The target is a helix-turn-helix domain-containing protein from Bacillus.

Target sequence: MMQWKALNEMDLLTLNVLELPLHQQVLIKRTLENTKQVDLGKRLGLTQEQVSAIERGKCRIPVECLAEIIRYLYKDGGSNEK

Starting nanobody binder, numbered sequentially along its chain: QVQLVESGGGMVQPGGSLRLSCAASGFTVSDDTMSWVRRAPGKGPEWVSTINPGSGTTSYADSVKGRFTISRDNAKNTLYLQMNSLKPEDTALYYCARDETTDDGFTYIHWGQGTQVTVSS

Here is the predicted structure of the unmutated complex.
């Protein structure tokens, strides 16, 4: 669950998801896809606990995971994506 | 001040080639994970290619593997995407993307403005 910060010039509906920190983009995409943290962890080489900590902003994303996170976040702009 | 300026897009026939450039300032391009991400009309962002910092290990989306090459020229602080054997489905706005980890430990993507590639017969 995201903590909202009020911005005078924006609300949530106008927020550009692509400008969010990566850990928040991961949380949003995983949640919208109904992917379990353990399954995302298998893809990234991380445990469920590490994925949870990253998504909550409690741990840094390991540098070696960045390429796969970008691939995960933006995998195929196919017909099923909005 | 960090800036990413893409160039080299244009109109080309199927089978043609283009080389995209992303001139970077305010940081050293070899220090960060750099990617090309494209957005076709009516679709979300699609990852194309990434080059890792330091050693420069590269990776590619299956749809472009063997046709596109990501590279960088550290002397010019510039990222490139060489695109060969272009297809109509490669038509998109191509963005240079930098993974920046700030002092607070969070990583953000800094996006350029994009350069349009149109492949049509």
């Amino acid at each position: 669950m995201m903590q909202w910060k009020a911005l005078n010039e924006m609300d949530l509906l106008t927020l550009n998801v692509l400008e969010l920190p990566l850990h928040q983009q991961v949380l949003i995409k995983r949640t919208l896809e109904n992917t379990k943290q353990v399954d995302l962890g298998k893809r990234l080489g991380l445990t469920q606990e590490q994925v949870s900590a990253i998504e909550r902003g409690k741990c840094r994303i390991p540098v070696e995971c960045l390429a796969e996170i970008i691939r995960y976040l933006y995998k195929d702009g196919g017909s099923n994506e909005k | 001040q960090v800036q990413l300026v893409e160039s080299g897009g244009g109109m080309v026939q199927p089978g043609g080639s283009l080389r995209l450039s992303c001139a970077a300032s305010g940081f050293t391009v070899s220090d960060d994970t750099m990617s090309w991400v494209r957005r076709a009309p009516g679709k979300g962002p699609e990852w194309v290619s990434t080059i890792n910092p330091g050693s420069g290990t590269t990776s590619y989306a299956d749809s472009v593997k063997g046709r596109f090459t990501i590279s960088r020229d550290n002397a010019k602080n510039t990222l490139y995407l060489q695109m060969n054997s272009l297809k109509p489905e490669d038509t998109a706005l191509y963005y240079c993307a930098r993974d920046e980890t700030t002092d607070d430990g969070f990583t953000y993507i800094h996006w350029g403005q994009g350069t349009q590639v149109t492949v049509s017969s």

All structures and binding effects described here were predicted by computation, not measured.

## Round 1: Position 99

Mutating the binder's aspartate 99 to tyrosine, in the CDR3 loop, made little difference to the calculation, and the starting design was retained. Both side chains rested against target Ile70. Elsewhere, binder Thr50 lost its contact with target Ala67, and binder Tyr108 with target Leu20, which may have offset any benefit from the ring.

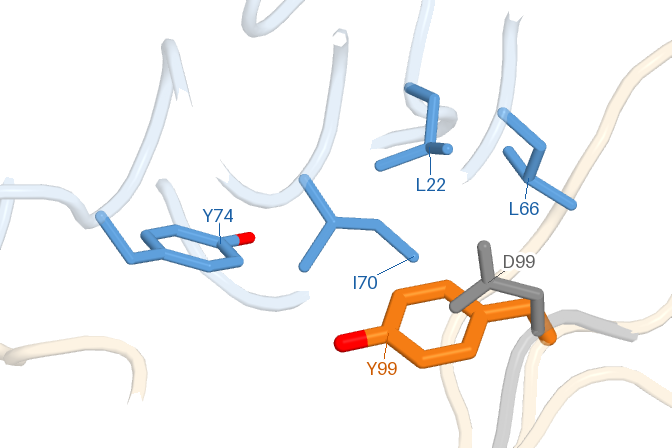
Aspartate 99 to tyrosine, with the old side chain gray, the new one orange, and target Leu22, Leu66, Ile70 and Tyr74 blue. Dashes in these pictures mark polar contacts in a single prediction; some don't hold up in repeat predictions, and the text doesn't count them.

## Round 2: Position 106

Changing phenylalanine 106 to glutamate, also in CDR3, was disfavored by the calculation. The ring had lain against target His23 and Gly57, whereas glutamate touched target Pro21 and hydrogen-bonded to His23. That bond apparently did not compensate for replacing a nonpolar surface with a charge.

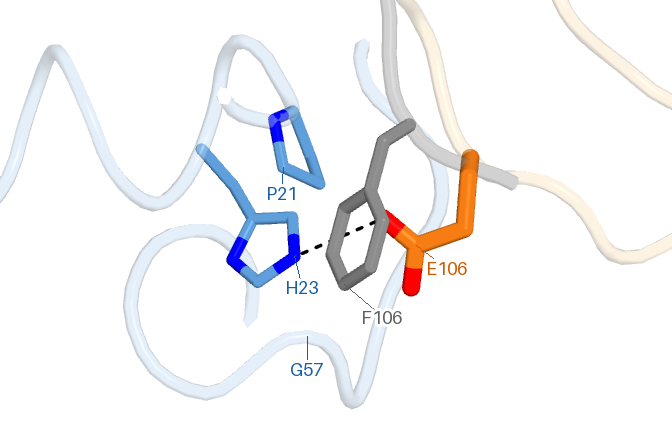
Phenylalanine 106 to glutamate, beside target Pro21, His23 and Gly57.

## Round 3: Position 105

The calculation strongly disfavored glycine 105 to tryptophan in CDR3. Glycine had only grazed target Arg60, and the mutant could not be placed reliably on the target. The loop may need glycine's small size or backbone freedom here.

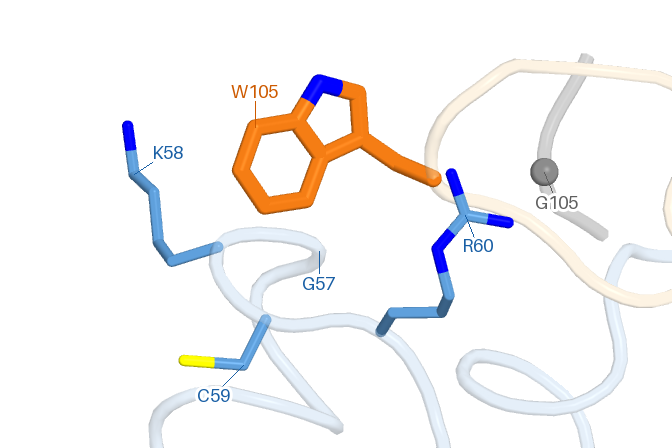
Glycine 105 to tryptophan, with target Gly57, Lys58, Cys59 and Arg60.

## Round 4: Position 109

Isoleucine 109 to leucine, in CDR3, was disfavored. Isoleucine had nestled against target Leu22, Ile70 and Tyr74, while the mutant gave no dependable binding arrangement. These side chains differ only in where they branch, suggesting that shape mattered as well as hydrophobicity.

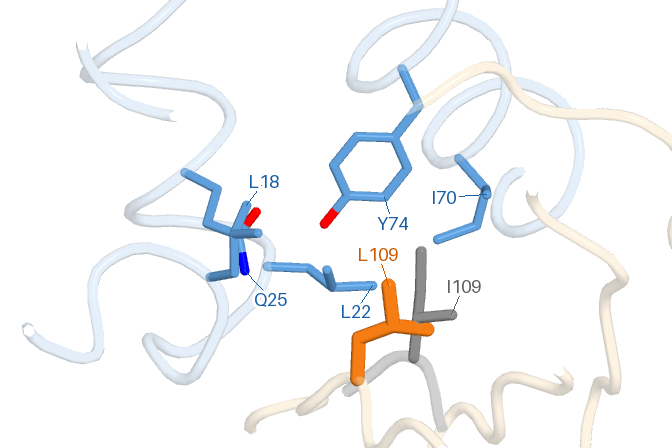
Isoleucine 109 to leucine, near target Leu22, Ile70 and Tyr74.

## Round 5: Position 106

Phenylalanine 106 to isoleucine was favored by the calculation and gave the best design so far. Isoleucine kept the contact with target His23 and exchanged target Gly57 for Pro21. Binder Thr101 also reached target Arg60, although binder Tyr108 left target Leu20. A branched hydrocarbon plausibly suited the nonpolar proline ring.

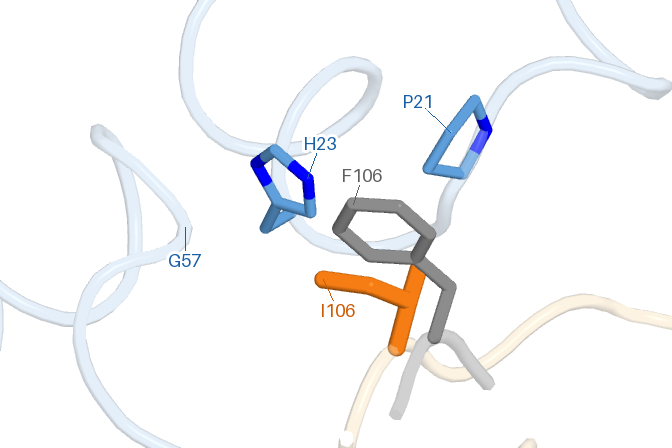
Phenylalanine 106 to isoleucine, beside target Pro21, His23 and Gly57.

## Round 6: Position 35

Against the design now carrying Ile106, serine 35 to glycine in CDR1 was strongly disfavored. Serine had brushed target Ile70, glycine made no lasting contact, and binder Tyr108 regained target Leu20. These small differences did not explain the penalty, though glycine may have loosened the nanobody's own structure.

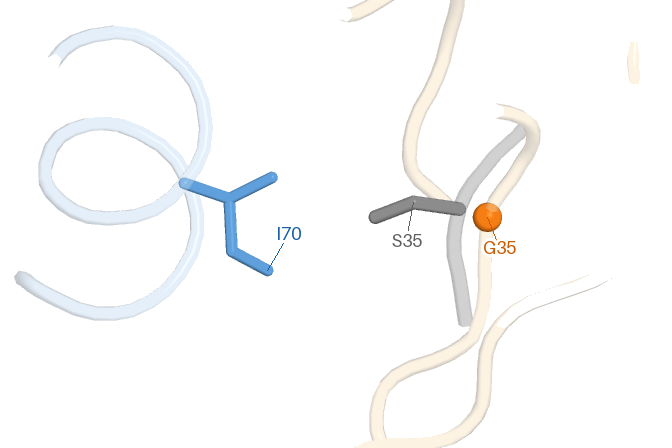
Serine 35 to glycine, near target Ile70.

## Round 7: Position 106

The calculation disfavored isoleucine 106 to glutamine. The amide formed a hydrogen bond with target His23, but isoleucine's packing against target Pro21 and His23 disappeared. Even without a charge, a polar group seemed a poor substitute for nonpolar contact here.

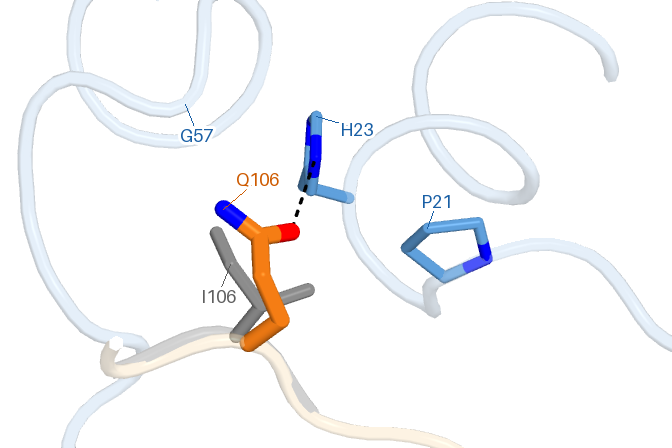
Isoleucine 106 to glutamine, with target Pro21, His23 and Gly57.

## Round 8: Position 109

Mutating isoleucine 109 to glutamine was disfavored. Glutamine touched and hydrogen-bonded to target Tyr74 but gave up target Leu22 and Ile70. Binder Asp99 also lost Ile70, and binder Trp111 lost its hydrogen bond to the backbone of target Leu18. New contacts from binder Val37 to target Tyr74 and binder Ile106 to target Gly57 apparently could not make up for poorer coverage of this hydrophobic patch.

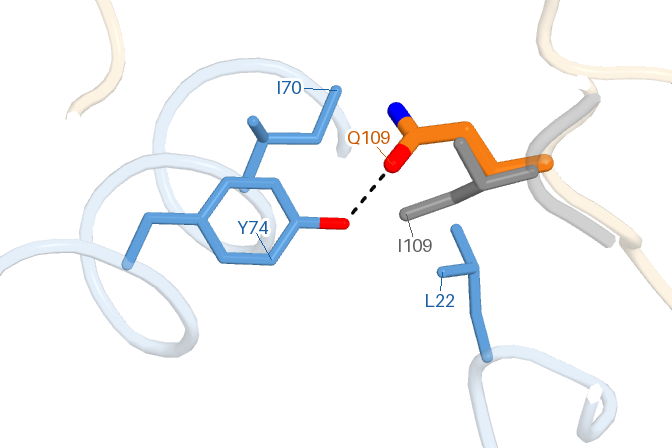
Isoleucine 109 to glutamine, beside target Leu22, Ile70 and Tyr74.

## Round 9: Positions 53 and 107

Proline 53 to glycine in CDR2 and threonine 107 to serine in CDR3 were disfavored as a pair. Glycine lost proline's faint contact with target Val63, while serine preserved both the packing and the backbone hydrogen bond with target Leu22. Binder Asp99 moved from target Ile70 to Leu66, and binder Thr101 and Ile109 lost target Arg60 and Tyr74, respectively. Either mutation could have added unhelpful flexibility.

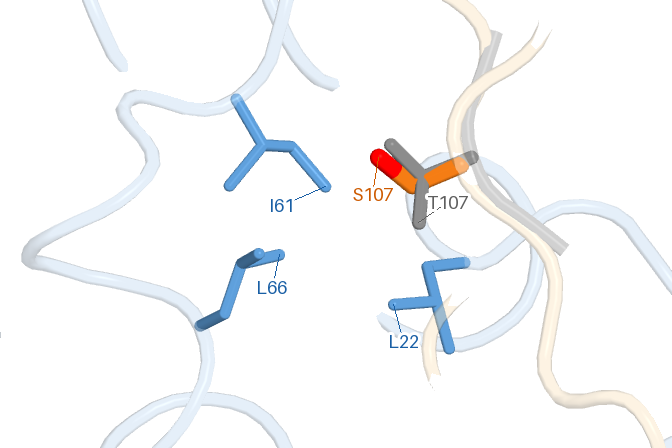
Threonine 107 to serine, with target Leu22, Ile61 and Leu66.

## Round 10: Positions 53 and 109

Combining proline 53 to tryptophan with isoleucine 109 to methionine was strongly disfavored by the calculation. Tryptophan made fuller contact with target Val63, and methionine retained target Leu22 and Ile70 but not Tyr74. Binder Pro45 also lost target Leu18, and binder Asp99 lost target Ile70. The hydrophobic losses may have outweighed the gain, but neither mutation was tested alone.

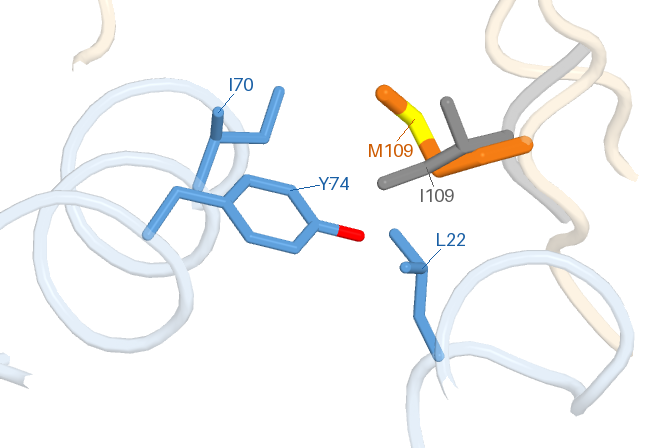
Isoleucine 109 to methionine, near target Leu22, Ile70 and Tyr74.

## Round 11: Position 99

The calculation favored aspartate 99 to phenylalanine, which joined Ile106 in the best design so far. The ring kept aspartate's contact with target Ile70 and added target Leu22. Binder Ile106 gained target Gly57, while binder Ile109 lost target Ile70 and Tyr74.

Replacing a charge with a nonpolar ring probably suited these hydrophobic neighbors. Tyrosine had brought no gain here, perhaps because of its hydroxyl group or because it was tried in a different background.

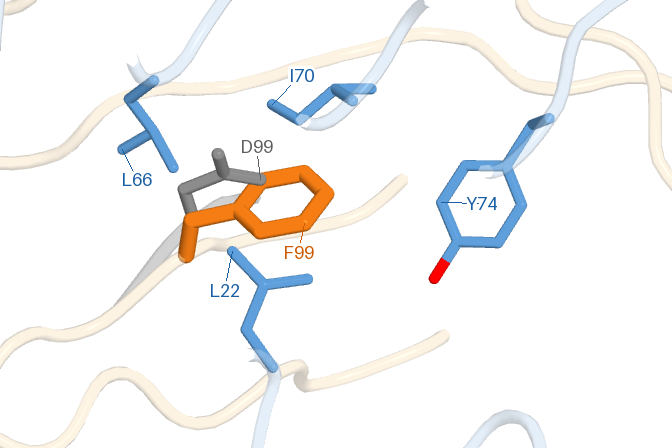
Aspartate 99 to phenylalanine, among target Leu22, Leu66, Ile70 and Tyr74.

## Round 12: Positions 104 and 106

Together, the CDR3 mutations aspartate 104 to serine and isoleucine 106 to tyrosine were strongly disfavored. Neither residue at 104 engaged the target consistently, and tyrosine met target His23 and Gly57 just as isoleucine had. The contacts left this result unexplained.

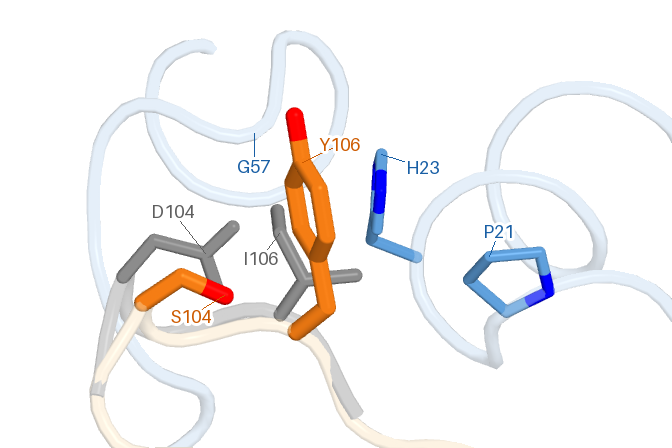
Aspartate 104 to serine and isoleucine 106 to tyrosine, with target Pro21, His23 and Gly57.

## Round 13: Position 33

Threonine 33 to histidine, in CDR1, was heavily disfavored by the calculation. Both residues touched target Leu66, but the binder shifted on the target. Binder Phe99 traded target Leu22 for Leu66, and binder Ile106 left target His23 and Gly57 for Val63 and a backbone hydrogen bond with Ile61. The larger side chain may have pushed the binder into a poorer fit.

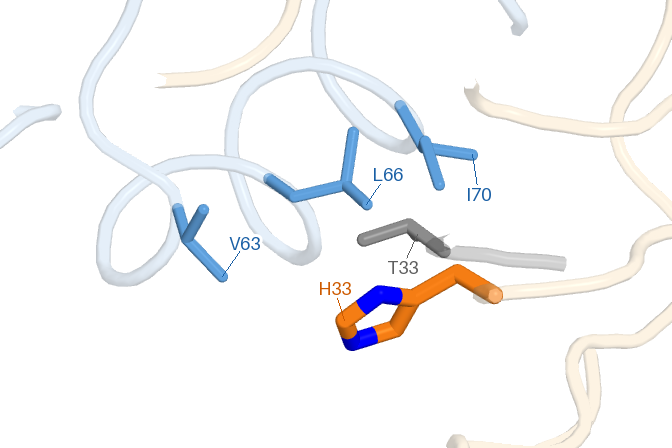
Threonine 33 to histidine, beside target Val63, Leu66 and Ile70.

## Round 14: Positions 105 and 108

Glycine 105 to aspartate was paired with tyrosine 108 to histidine in CDR3, and the calculation strongly disfavored the result. Glycine had skimmed target Cys59, Arg60 and Ile61, and tyrosine had leaned on target Pro21. No trustworthy complex emerged for the mutant. This was consistent with a need for glycine at 105, although the histidine could also have been responsible.

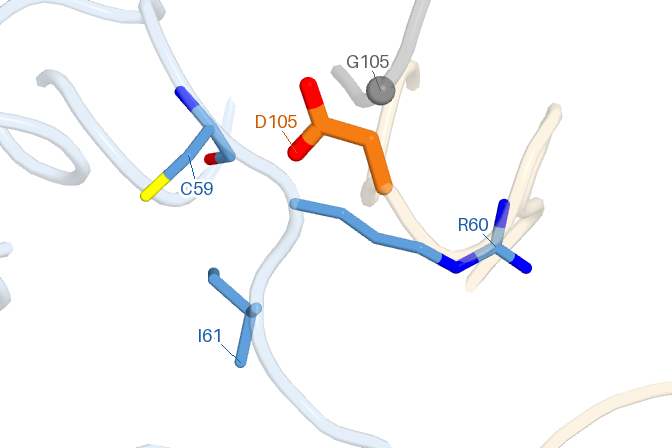
Glycine 105 to aspartate, superimposed on the earlier design's pose, with target Cys59, Arg60 and Ile61.

## Round 15: Positions 50 and 99

Threonine 50 to leucine in CDR2, with phenylalanine 99 to lysine, was disfavored by a wide margin. Threonine had lightly touched target Ala67 and Ile70, and phenylalanine had covered target Leu22 and Ile70. The mutant's placement was too uncertain to interpret. A charge in the hydrophobic patch and crowding at 50 were both plausible causes.

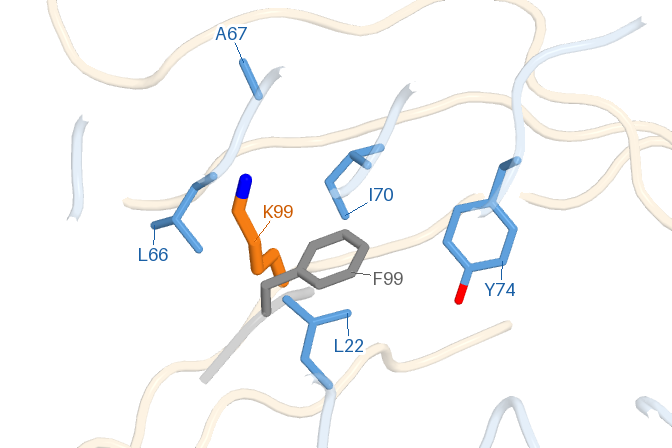
Phenylalanine 99 to lysine, near target Leu22, Leu66, Ala67, Ile70 and Tyr74.

## Round 16: Position 106

The calculation strongly disfavored isoleucine 106 to glutamate. Glutamate stayed against target His23 and hydrogen-bonded to it, but lost target Gly57. As in rounds 2 and 7, this bond may not have repaid the cost of drawing a polar group out of water.

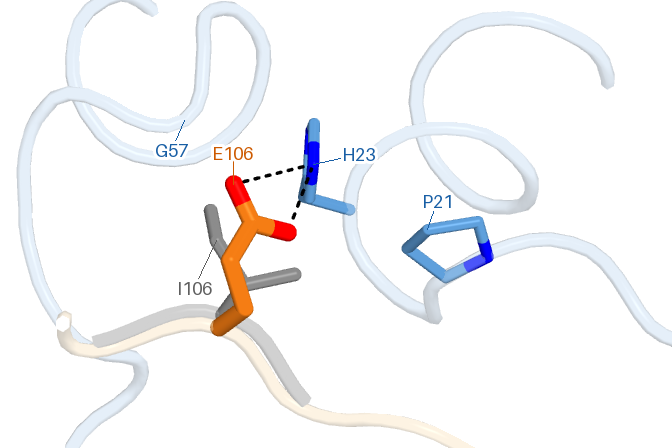
Isoleucine 106 to glutamate, beside target Pro21, His23 and Gly57.

## Round 17: Position 50

Changing threonine 50 to tryptophan was strongly disfavored. The ring pressed against target Ala67 and Ile70, which threonine had only grazed, but the binder moved. Binder Thr33 lost target Leu66, and binder Trp47 lost both its packing and its backbone hydrogen bond with target Tyr74. The added bulk seemed to improve local contact at the expense of neighboring interactions.

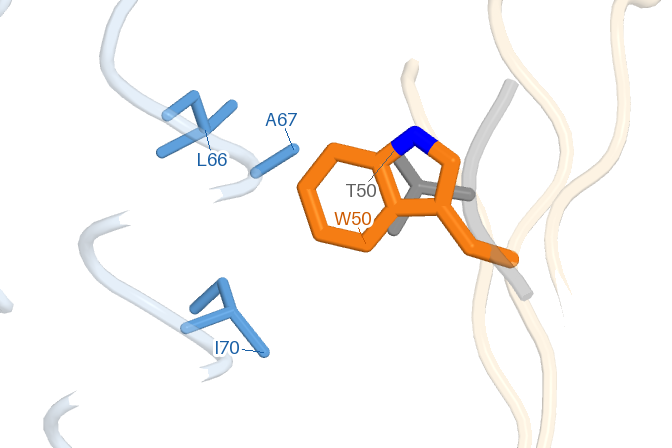
Threonine 50 to tryptophan, with target Leu66, Ala67 and Ile70.

## Round 18: Positions 101 and 108

Threonine 101 to glutamate and tyrosine 108 to methionine, both in CDR3, were together neither favored nor disfavored, and were not kept. Glutamate added a salt bridge to the existing contact with target Arg60, and methionine took over tyrosine's contact with target Pro21. The salt bridge may have been worth little in water, or the two effects may have canceled.

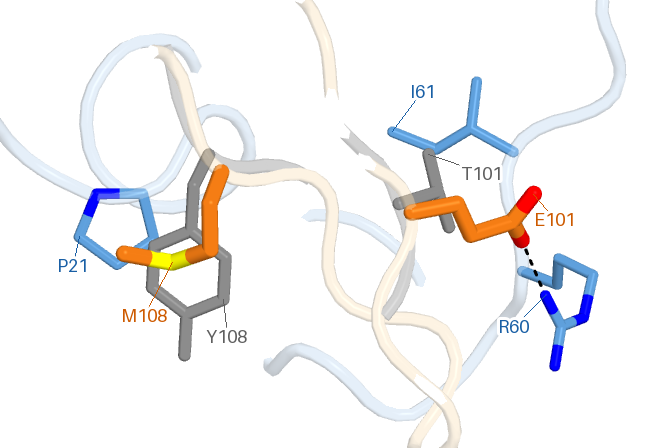
Threonine 101 to glutamate and tyrosine 108 to methionine, with target Pro21, Arg60 and Ile61.

## Round 19: Positions 100 and 106

Glutamate 100 to isoleucine and isoleucine 106 to tyrosine, in CDR3, were jointly favored by the calculation and were kept. Position 100 had no persistent target contact before or after, while tyrosine held target His23 and Gly57 and added Pro21. Binder Phe99 gained target Leu66, binder Tyr108 target Leu20, and binder Ile109 target Tyr74.

The loop may have settled more closely onto the target. Because the same tyrosine was strongly disfavored alongside binder Ser104, the outcome appeared to depend on the surrounding loop, and neither mutation could be credited alone.

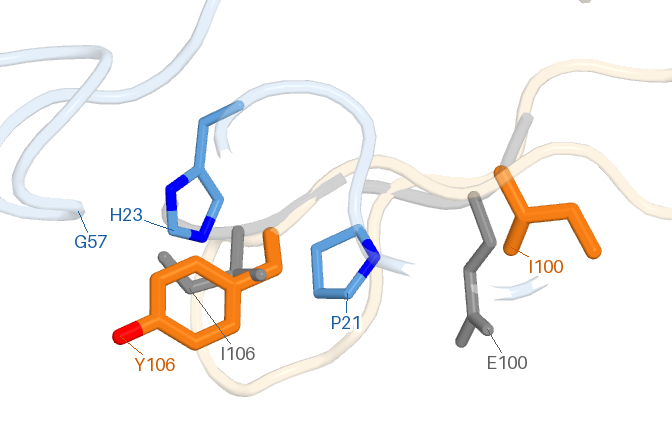
Glutamate 100 to isoleucine and isoleucine 106 to tyrosine, with target Pro21, His23 and Gly57.

## The resulting design and the target's preferences

The best design overall came from round 19 and differed from the start by Phe99, Ile100 and Tyr106. The calculation strongly favored it over the starting nanobody, with moderate confidence in the predicted interface.

Final sequence: QVQLVESGGGMVQPGGSLRLSCAASGFTVSDDTMSWVRRAPGKGPEWVSTINPGSGTTSYADSVKGRFTISRDNAKNTLYLQMNSLKPEDTALYYCARFITTDDGYTYIHWGQGTQVTVSS

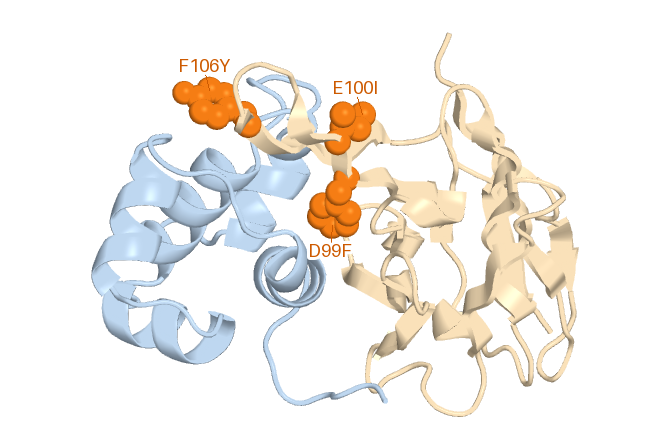
The whole final complex, with the target pale blue, the binder pale orange and the side chains that differ from the start as orange spheres.

The predictions favored a binder that covered the target's Leu18, Leu22, Leu66, Ile70 and Tyr74 with nonpolar side chains. The nanobody framework supplied Val37, Pro45, Trp47 and Trp111, and CDR3 supplied Phe99 and Ile109. Nearby, binder Tyr108 lay against target Leu20 and Pro21. Position 106, facing target Pro21, His23 and Gly57, did best with isoleucine or, alongside Ile100, tyrosine.

Hydrogen bonds to the target's backbone accompanied this packing, from binder Trp47 to target Tyr74, binder Thr107 to target Leu22, and binder Trp111 to target Leu18. In the final model, binder Arg39 and Gly44 also hydrogen-bonded to target Asn8 and Glu9, respectively.

The predictions further favored keeping the binder's small residues Thr33, Ser35, Thr50 and Gly105, and the particular shape of Ile109. They argued against extra bulk at 33, 50 or 105, against glutamate or glutamine at 106, and more tentatively against a charge at 99. Wherever a side chain gained a hydrogen bond at the cost of nonpolar packing, predicted binding weakened.